The target is a bacterial ATP synthase F1 complex delta/epsilon subunit N-terminal domain-containing protein: MFGNGKNDSKVESFQLKILSPDKKYFDGEAISVSATNQHGPFDVLAEHTNFFSLLSSGVMVVKTSGGDLPIPMKTGIIKVANHQVIAFVNI

The starting binder is a nanobody, numbered sequentially along its chain: EVQLVESGGGLVQPGGSLRLSCAASGGTSSYIVTGWFRQAPGKEREFVAAIDLDTGTPAYADSVKGRFTISADNSKNTAYLQMNSLKPEDTAVYYCAKYTIGVRADWGQGTLVTVSS

Here is the predicted structure of the unmutated complex.
Amino acid sequence: MFGNGKNDSKVESFQLKILSPDKKYFDGEAISVSATNQHGPFDVLAEHTNFFSLLSSGVMVVKTSGGDLPIPMKTGIIKVANHQVIAFVNI
Amino acid sequence: EVQLVESGGGLVQPGGSLRLSCAASGGTSSYIVTGWFRQAPGKEREFVAAIDLDTGTPAYADSVKGRFTISADNSKNTAYLQMNSLKPEDTAVYYCAKYTIGVRADWGQGTLVTVSS
């Protein structure tokens, strides 16, 4: 049975690292990452502008080509720059 | 091996000011963020401030916004925390941490700040 995706748009991805002092929670390509800061929930996508923020406690959700990955975390910092995103969580 | 050394702590009256420093020495490190944390006796360690070393953009805990200023001098591998309008609840051991891509943070030993009349 053929499936085809006419008009498939390439989904832009970016390199994402999510690290705590003692372990690596994620290191790979992501389609998006969702998190919460003092202004509320937000999403980071591949073409996001530079951004640096304190993260509120909650669940970060990483969307990948293979599915969604929920990552519970307490306090963190996120740095977003030019297709690279690094979050330091449980700090 | 990299070592972080905090300095600038001390005893100060309420309303006073102190400037903390965090210098990194030894080894080669590609730090991208420096953060300040504090821990009062019997309490969990809490975030105070951090700075993006590439852009100079700071982030602050709500409890210190408007009173504390974080800065960095990349040429000296040193970060600073200017603490103004100090209050007794700011009493804590202050720790700096520096973060690299792909490795855990390096931490200092702490410097004590006591705010008391």

All structures here are modeled, so every effect on binding is a prediction rather than a measurement.

## Mutant 1: I32→M + T100→V

The I32→M + T100→V mutant has far lower predicted affinity than the starting design, which serves as the template until bettered. In CDR1, I32 rests against target K79 and F88, while T100 in CDR3 only grazes F88. The mutant has no reliable pose, leaving the cause open.

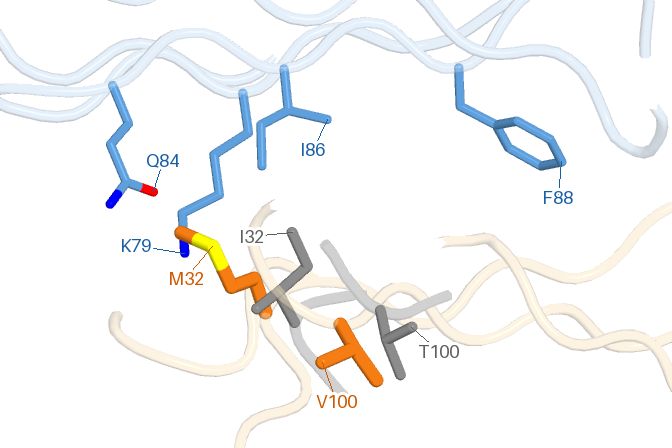
I32→M + T100→V near target K79, I86 and F88, with old side chains gray, new ones orange and target residues blue. Here and below, any dashes link polar atoms that lie close in one sampled model; the discussion ignores those that don't recur across predictions.

## Mutant 2: D52→F + R104→K

With D52→F + R104→K, modeled binding drops sharply. D52 in CDR2 lies against target F52 and forms a salt bridge with target K79; R104 in CDR3 has no stable contact. No dependable pose emerges, plausibly because phenylalanine cannot supply the charge pair.

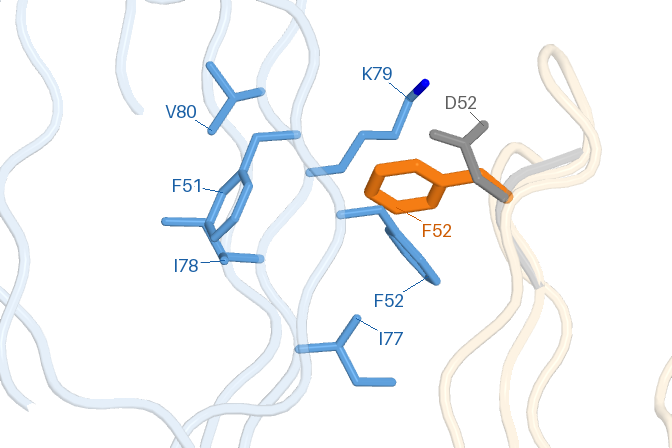
D52→F, laid onto the template's pose, near target F52 and K79.

## Mutant 3: D52→Y + Y99→F

Applied to the template, D52→Y + Y99→F strongly disfavors predicted binding. Tyrosine also forfeits the charge facing target K79, while CDR3 residue 99, which contacts target F88, loses its hydroxyl. The pose is uncertain, and either change could be responsible.

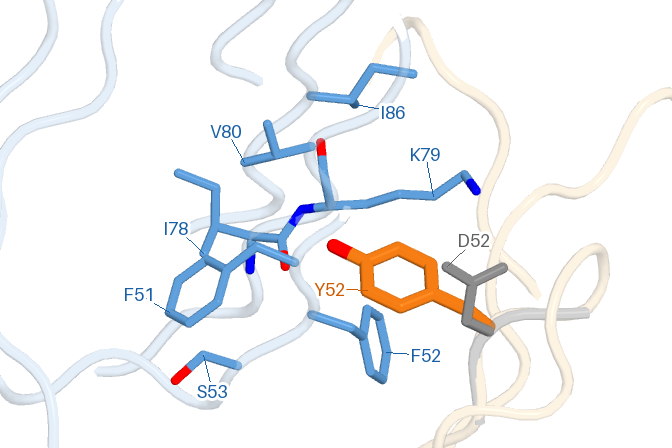
D52→Y, superimposed on the template's pose, near target F52 and K79.

## Mutant 4: D52→E + I101→L

Per the model, D52→E + I101→L probably lowers affinity greatly. Both substitutions are conservative, yet no convincing complex forms. Glutamate may be too long for the site between target F52 and K79, although reshaping I101, a CDR3 contact with target K17, could also matter.

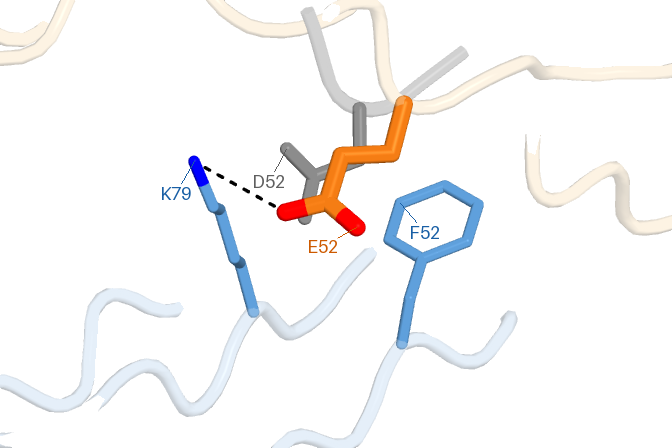
D52→E beside target F52 and K79.

## Mutant 5: D54→A

Following D54→A, the nanobody is expected to bind more weakly. D54 gives CDR2 a second salt bridge to target K79, whereas alanine makes no lasting contact. This single substitution suggests that the lysine is better served by both carboxylates than by one.

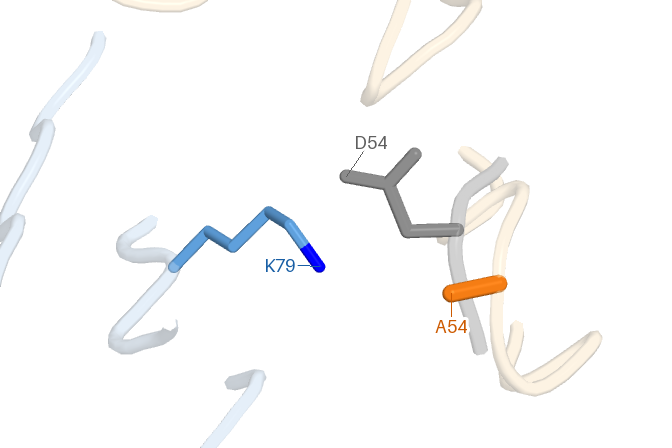
D54→A beside target K79.

## Mutant 6: V33→I + P58→F

The computed affinity of V33→I + P58→F appears lower than the template's. In CDR1, isoleucine keeps valine's contacts with target F52 and F88 and adds I77 and K79. CDR2 residue 58 only brushes target F52, before and after. The broader contact does not explain the decline; crowding or loss of proline's rigidity might.

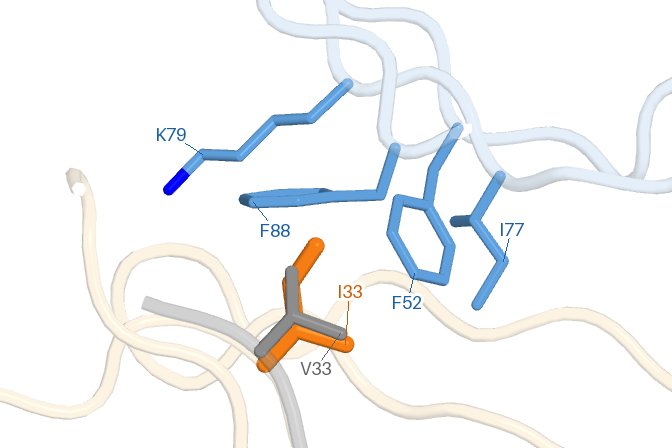
V33→I among target F52, I77, K79 and F88.

## Mutant 7: V33→F + D52→A

When V33→F + D52→A is tried, binding falls steeply in the model, and no pose is credible. A bulky ring replaces the valine against target F52 and F88, and a salt bridge partner of target K79 disappears. Their effects cannot be separated.

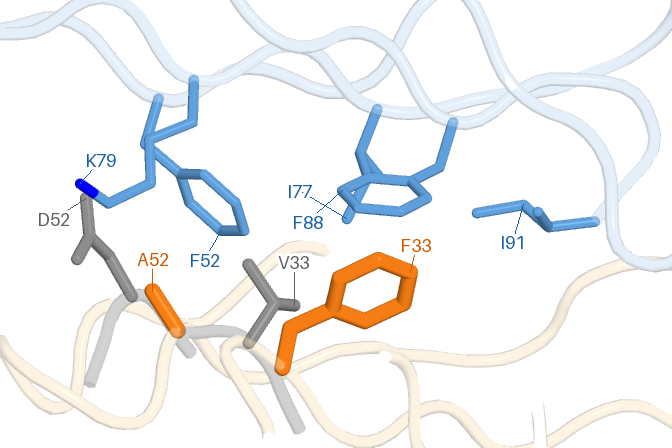
V33→F + D52→A near target F52, K79 and F88.

## Mutant 8: T57→S + G102→S

On the template, T57→S + G102→S favors predicted binding, and both substitutions are carried forward. S57 in CDR2 retains threonine's contact with target F52, and CDR3 residue 102 still only skims target L19. The new contacts lie elsewhere: the binder's Y60 makes a backbone hydrogen bond to target Q38, and its D62 settles against the same residue. A shift in seating may account for the gain.

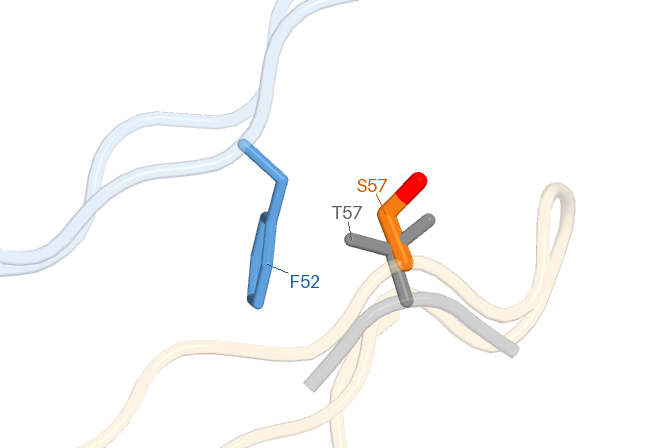
T57→S beside target F52.

## Mutant 9: P58→L

According to the model, P58→L probably reduces affinity considerably. Leucine, like proline, hardly reaches target F52, but a hydrogen bond from the binder's D62 to target Q38 is lost. Taken with mutant 6, this suggests that proline helps by shaping the backbone.

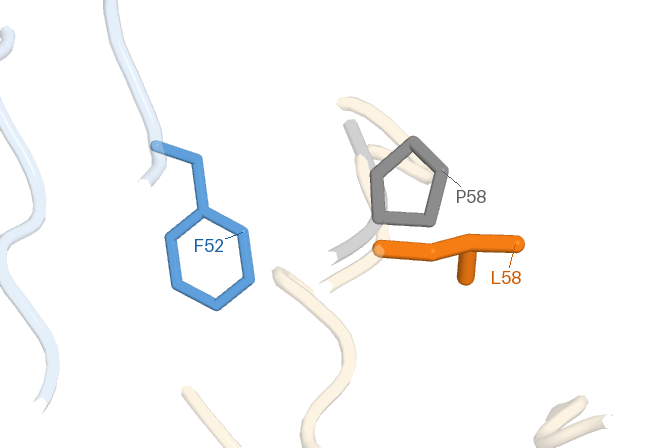
P58→L near target F52.

## Mutant 10: I32→D + Y99→M

After I32→D + Y99→M, the nanobody binds much more weakly in the prediction. D32 trades isoleucine's packing on target K79, I86 and F88 for a salt bridge to K79. M99 keeps target F88 and adds I77. Elsewhere, the binder's E44 pairs with target K74, while its D62 loses the hydrogen bond to target Q38. The new charge pairs may not repay the lost packing or the missing aromatic ring.

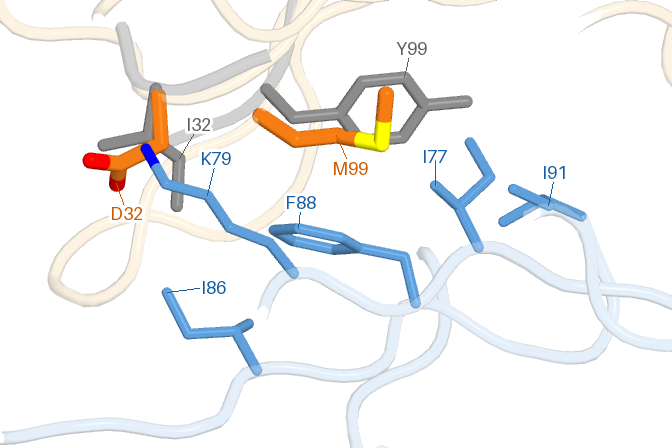
I32→D + Y99→M near target I77, K79, I86 and F88.

## Mutant 11: I32→E + I101→D

The I32→E + I101→D mutant seems to have higher computed affinity than the template, and replaces it. E32 forms a salt bridge and a backbone hydrogen bond with target K79 while still touching I86, perhaps because glutamate reaches farther than aspartate. D101 exchanges isoleucine's contact, by now with target I86, for the same two kinds of bond with target K17.

The binder's D54, K65 and V103 also gain contacts with target K79, Q38 and D22, respectively, while its D62 withdraws from Q38. Both new acids meet lysines, but neither can be credited alone.

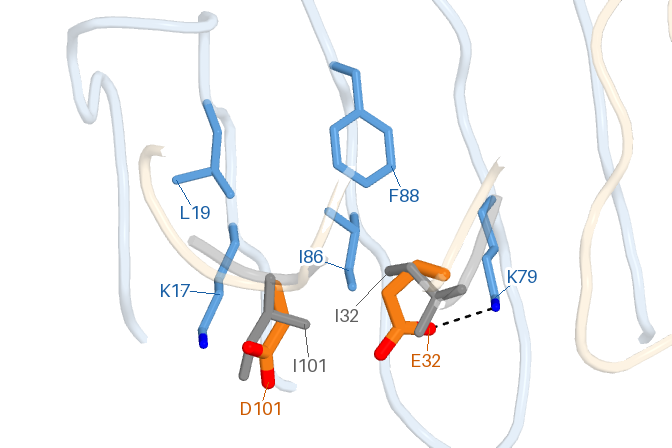
I32→E + I101→D near target K17, K79 and I86.

## Mutant 12: D52→F + T55→D

With D52→F + T55→D, predicted binding drops heavily, and the pose becomes unreliable. T55 in CDR2 had rested on target N50. Even with E32 available to target K79 and another acid added nearby, the nanobody does not seem to make up for losing D52.

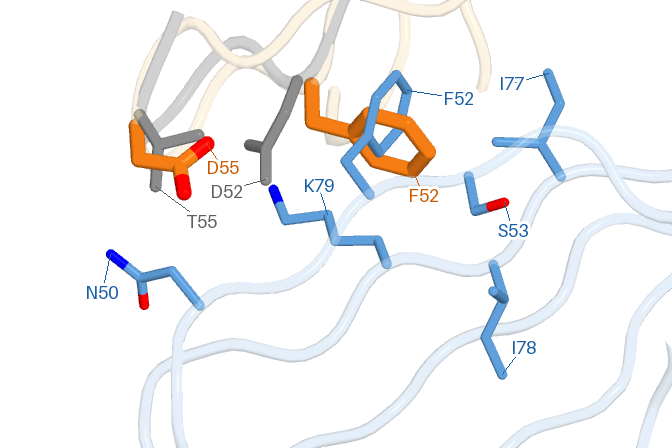
D52→F + T55→D, overlaid on the template's pose, near target N50, F52 and K79.

## Mutant 13: Y99→W + T100→S

Introduced into the template, Y99→W + T100→S markedly disfavors modeled binding. Tryptophan meets target F88 and I91 as tyrosine does, S100 gives up a marginal contact with target L19, and the binder's V103 leaves target D22. Either substitution might displace CDR3.

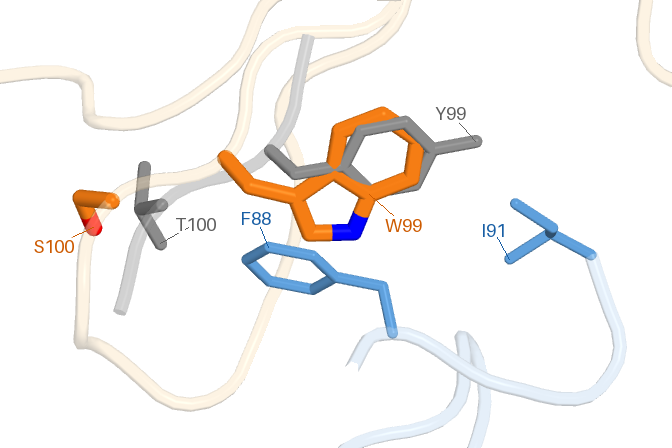
Y99→W + T100→S near target F88 and I91.

## Mutant 14: V103→P

Per the model, V103→P probably boosts affinity, and this mutant becomes the template. Proline preserves valine's contacts with target D22, K23 and K24. The neighboring R104 gains a backbone-to-backbone hydrogen bond with target P21, although the binder's K65 loses its bond to target Q38. Proline's ring may hold CDR3 in a shape that suits this target loop.

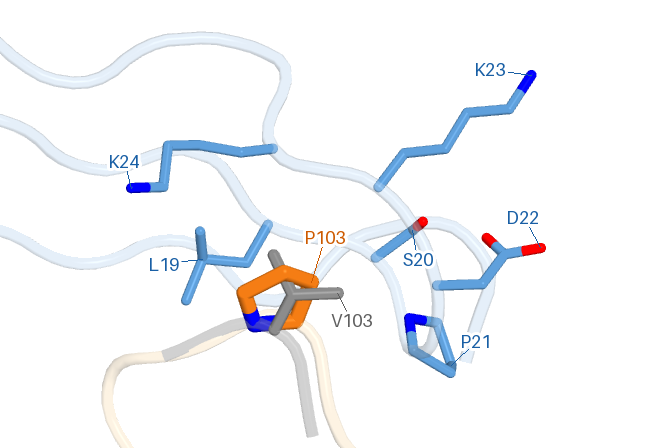
V103→P against target P21, D22, K23 and K24.

## Mutant 15: S102→R

Following S102→R, the nanobody is predicted to bind far more weakly. Arginine has no more purchase on target L19 than serine. The binder's K65 regains target Q38, but its E32 loses both the salt bridge to target K79 and contact with F88, and its R104 loses the bond to target P21. A large cation here may disturb CDR3's fit on a lysine-rich surface.

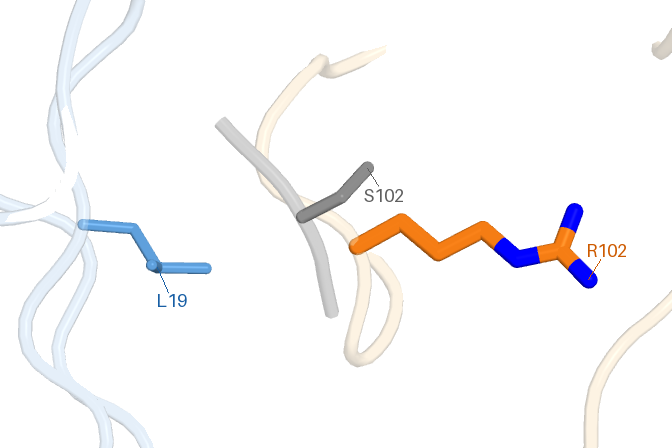
S102→R near target L19.

## Mutant 16: D52→R

The modeled affinity of D52→R appears far below the template's, with no trustworthy pose. A long, positive side chain replaces the acid between target F52 and K79, so repulsion and crowding are both plausible. This is the only mutant that changes D52 alone.

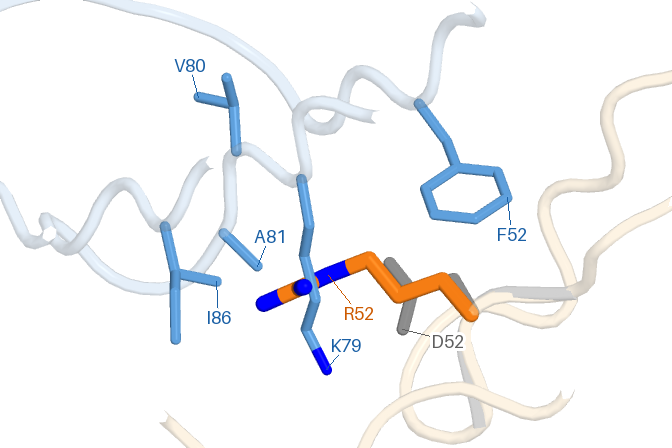
D52→R, placed on the template's pose, near target F52 and K79.

## The resulting design

The best design is mutant 14, which carries I32→E + T57→S + I101→D + G102→S + V103→P. Its interface is modeled with confidence, and its predicted binding is far better than that of the starting nanobody.

Its sequence is: EVQLVESGGGLVQPGGSLRLSCAASGGTSSYEVTGWFRQAPGKEREFVAAIDLDTGSPAYADSVKGRFTISADNSKNTAYLQMNSLKPEDTAVYYCAKYTDSPRADWGQGTLVTVSS

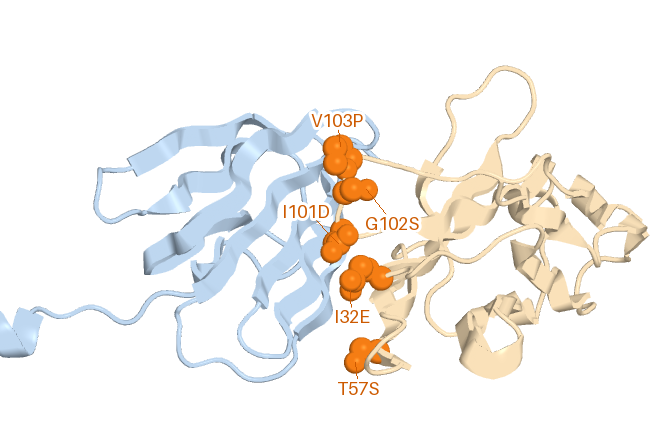
The final complex, with the target pale blue, the binder pale orange and side chains that differ from the start as orange spheres.

## What the target wants

The predictions favor acids facing the target's lysines: E32, D52 and D54 around K79, and D101 at K17. Position 52 appears to need aspartate specifically, since every mutant replacing it loses a reliable pose, though most also carry a second substitution.

Beside these charges, the models favor close nonpolar contact. The binder's V33, A50, S57 and A59 present small side chains to target F52, and its Y99 covers target F88 and I91. Framework F37 meets target I91, and framework F47 meets target L54 and I77. Prolines are favored at binder positions 58 and 103, probably for backbone shape, with P103 and R104 engaging the target from P21 to K24.

The predictions argue against removing the CDR2 aspartates, replacing P58, or putting arginine at binder positions 52 or 102. Enlarging V33 or exchanging Y99 also fares poorly, though only paired substitutions test these. An added contact or salt bridge is no guarantee of better predicted binding when established ones are lost elsewhere.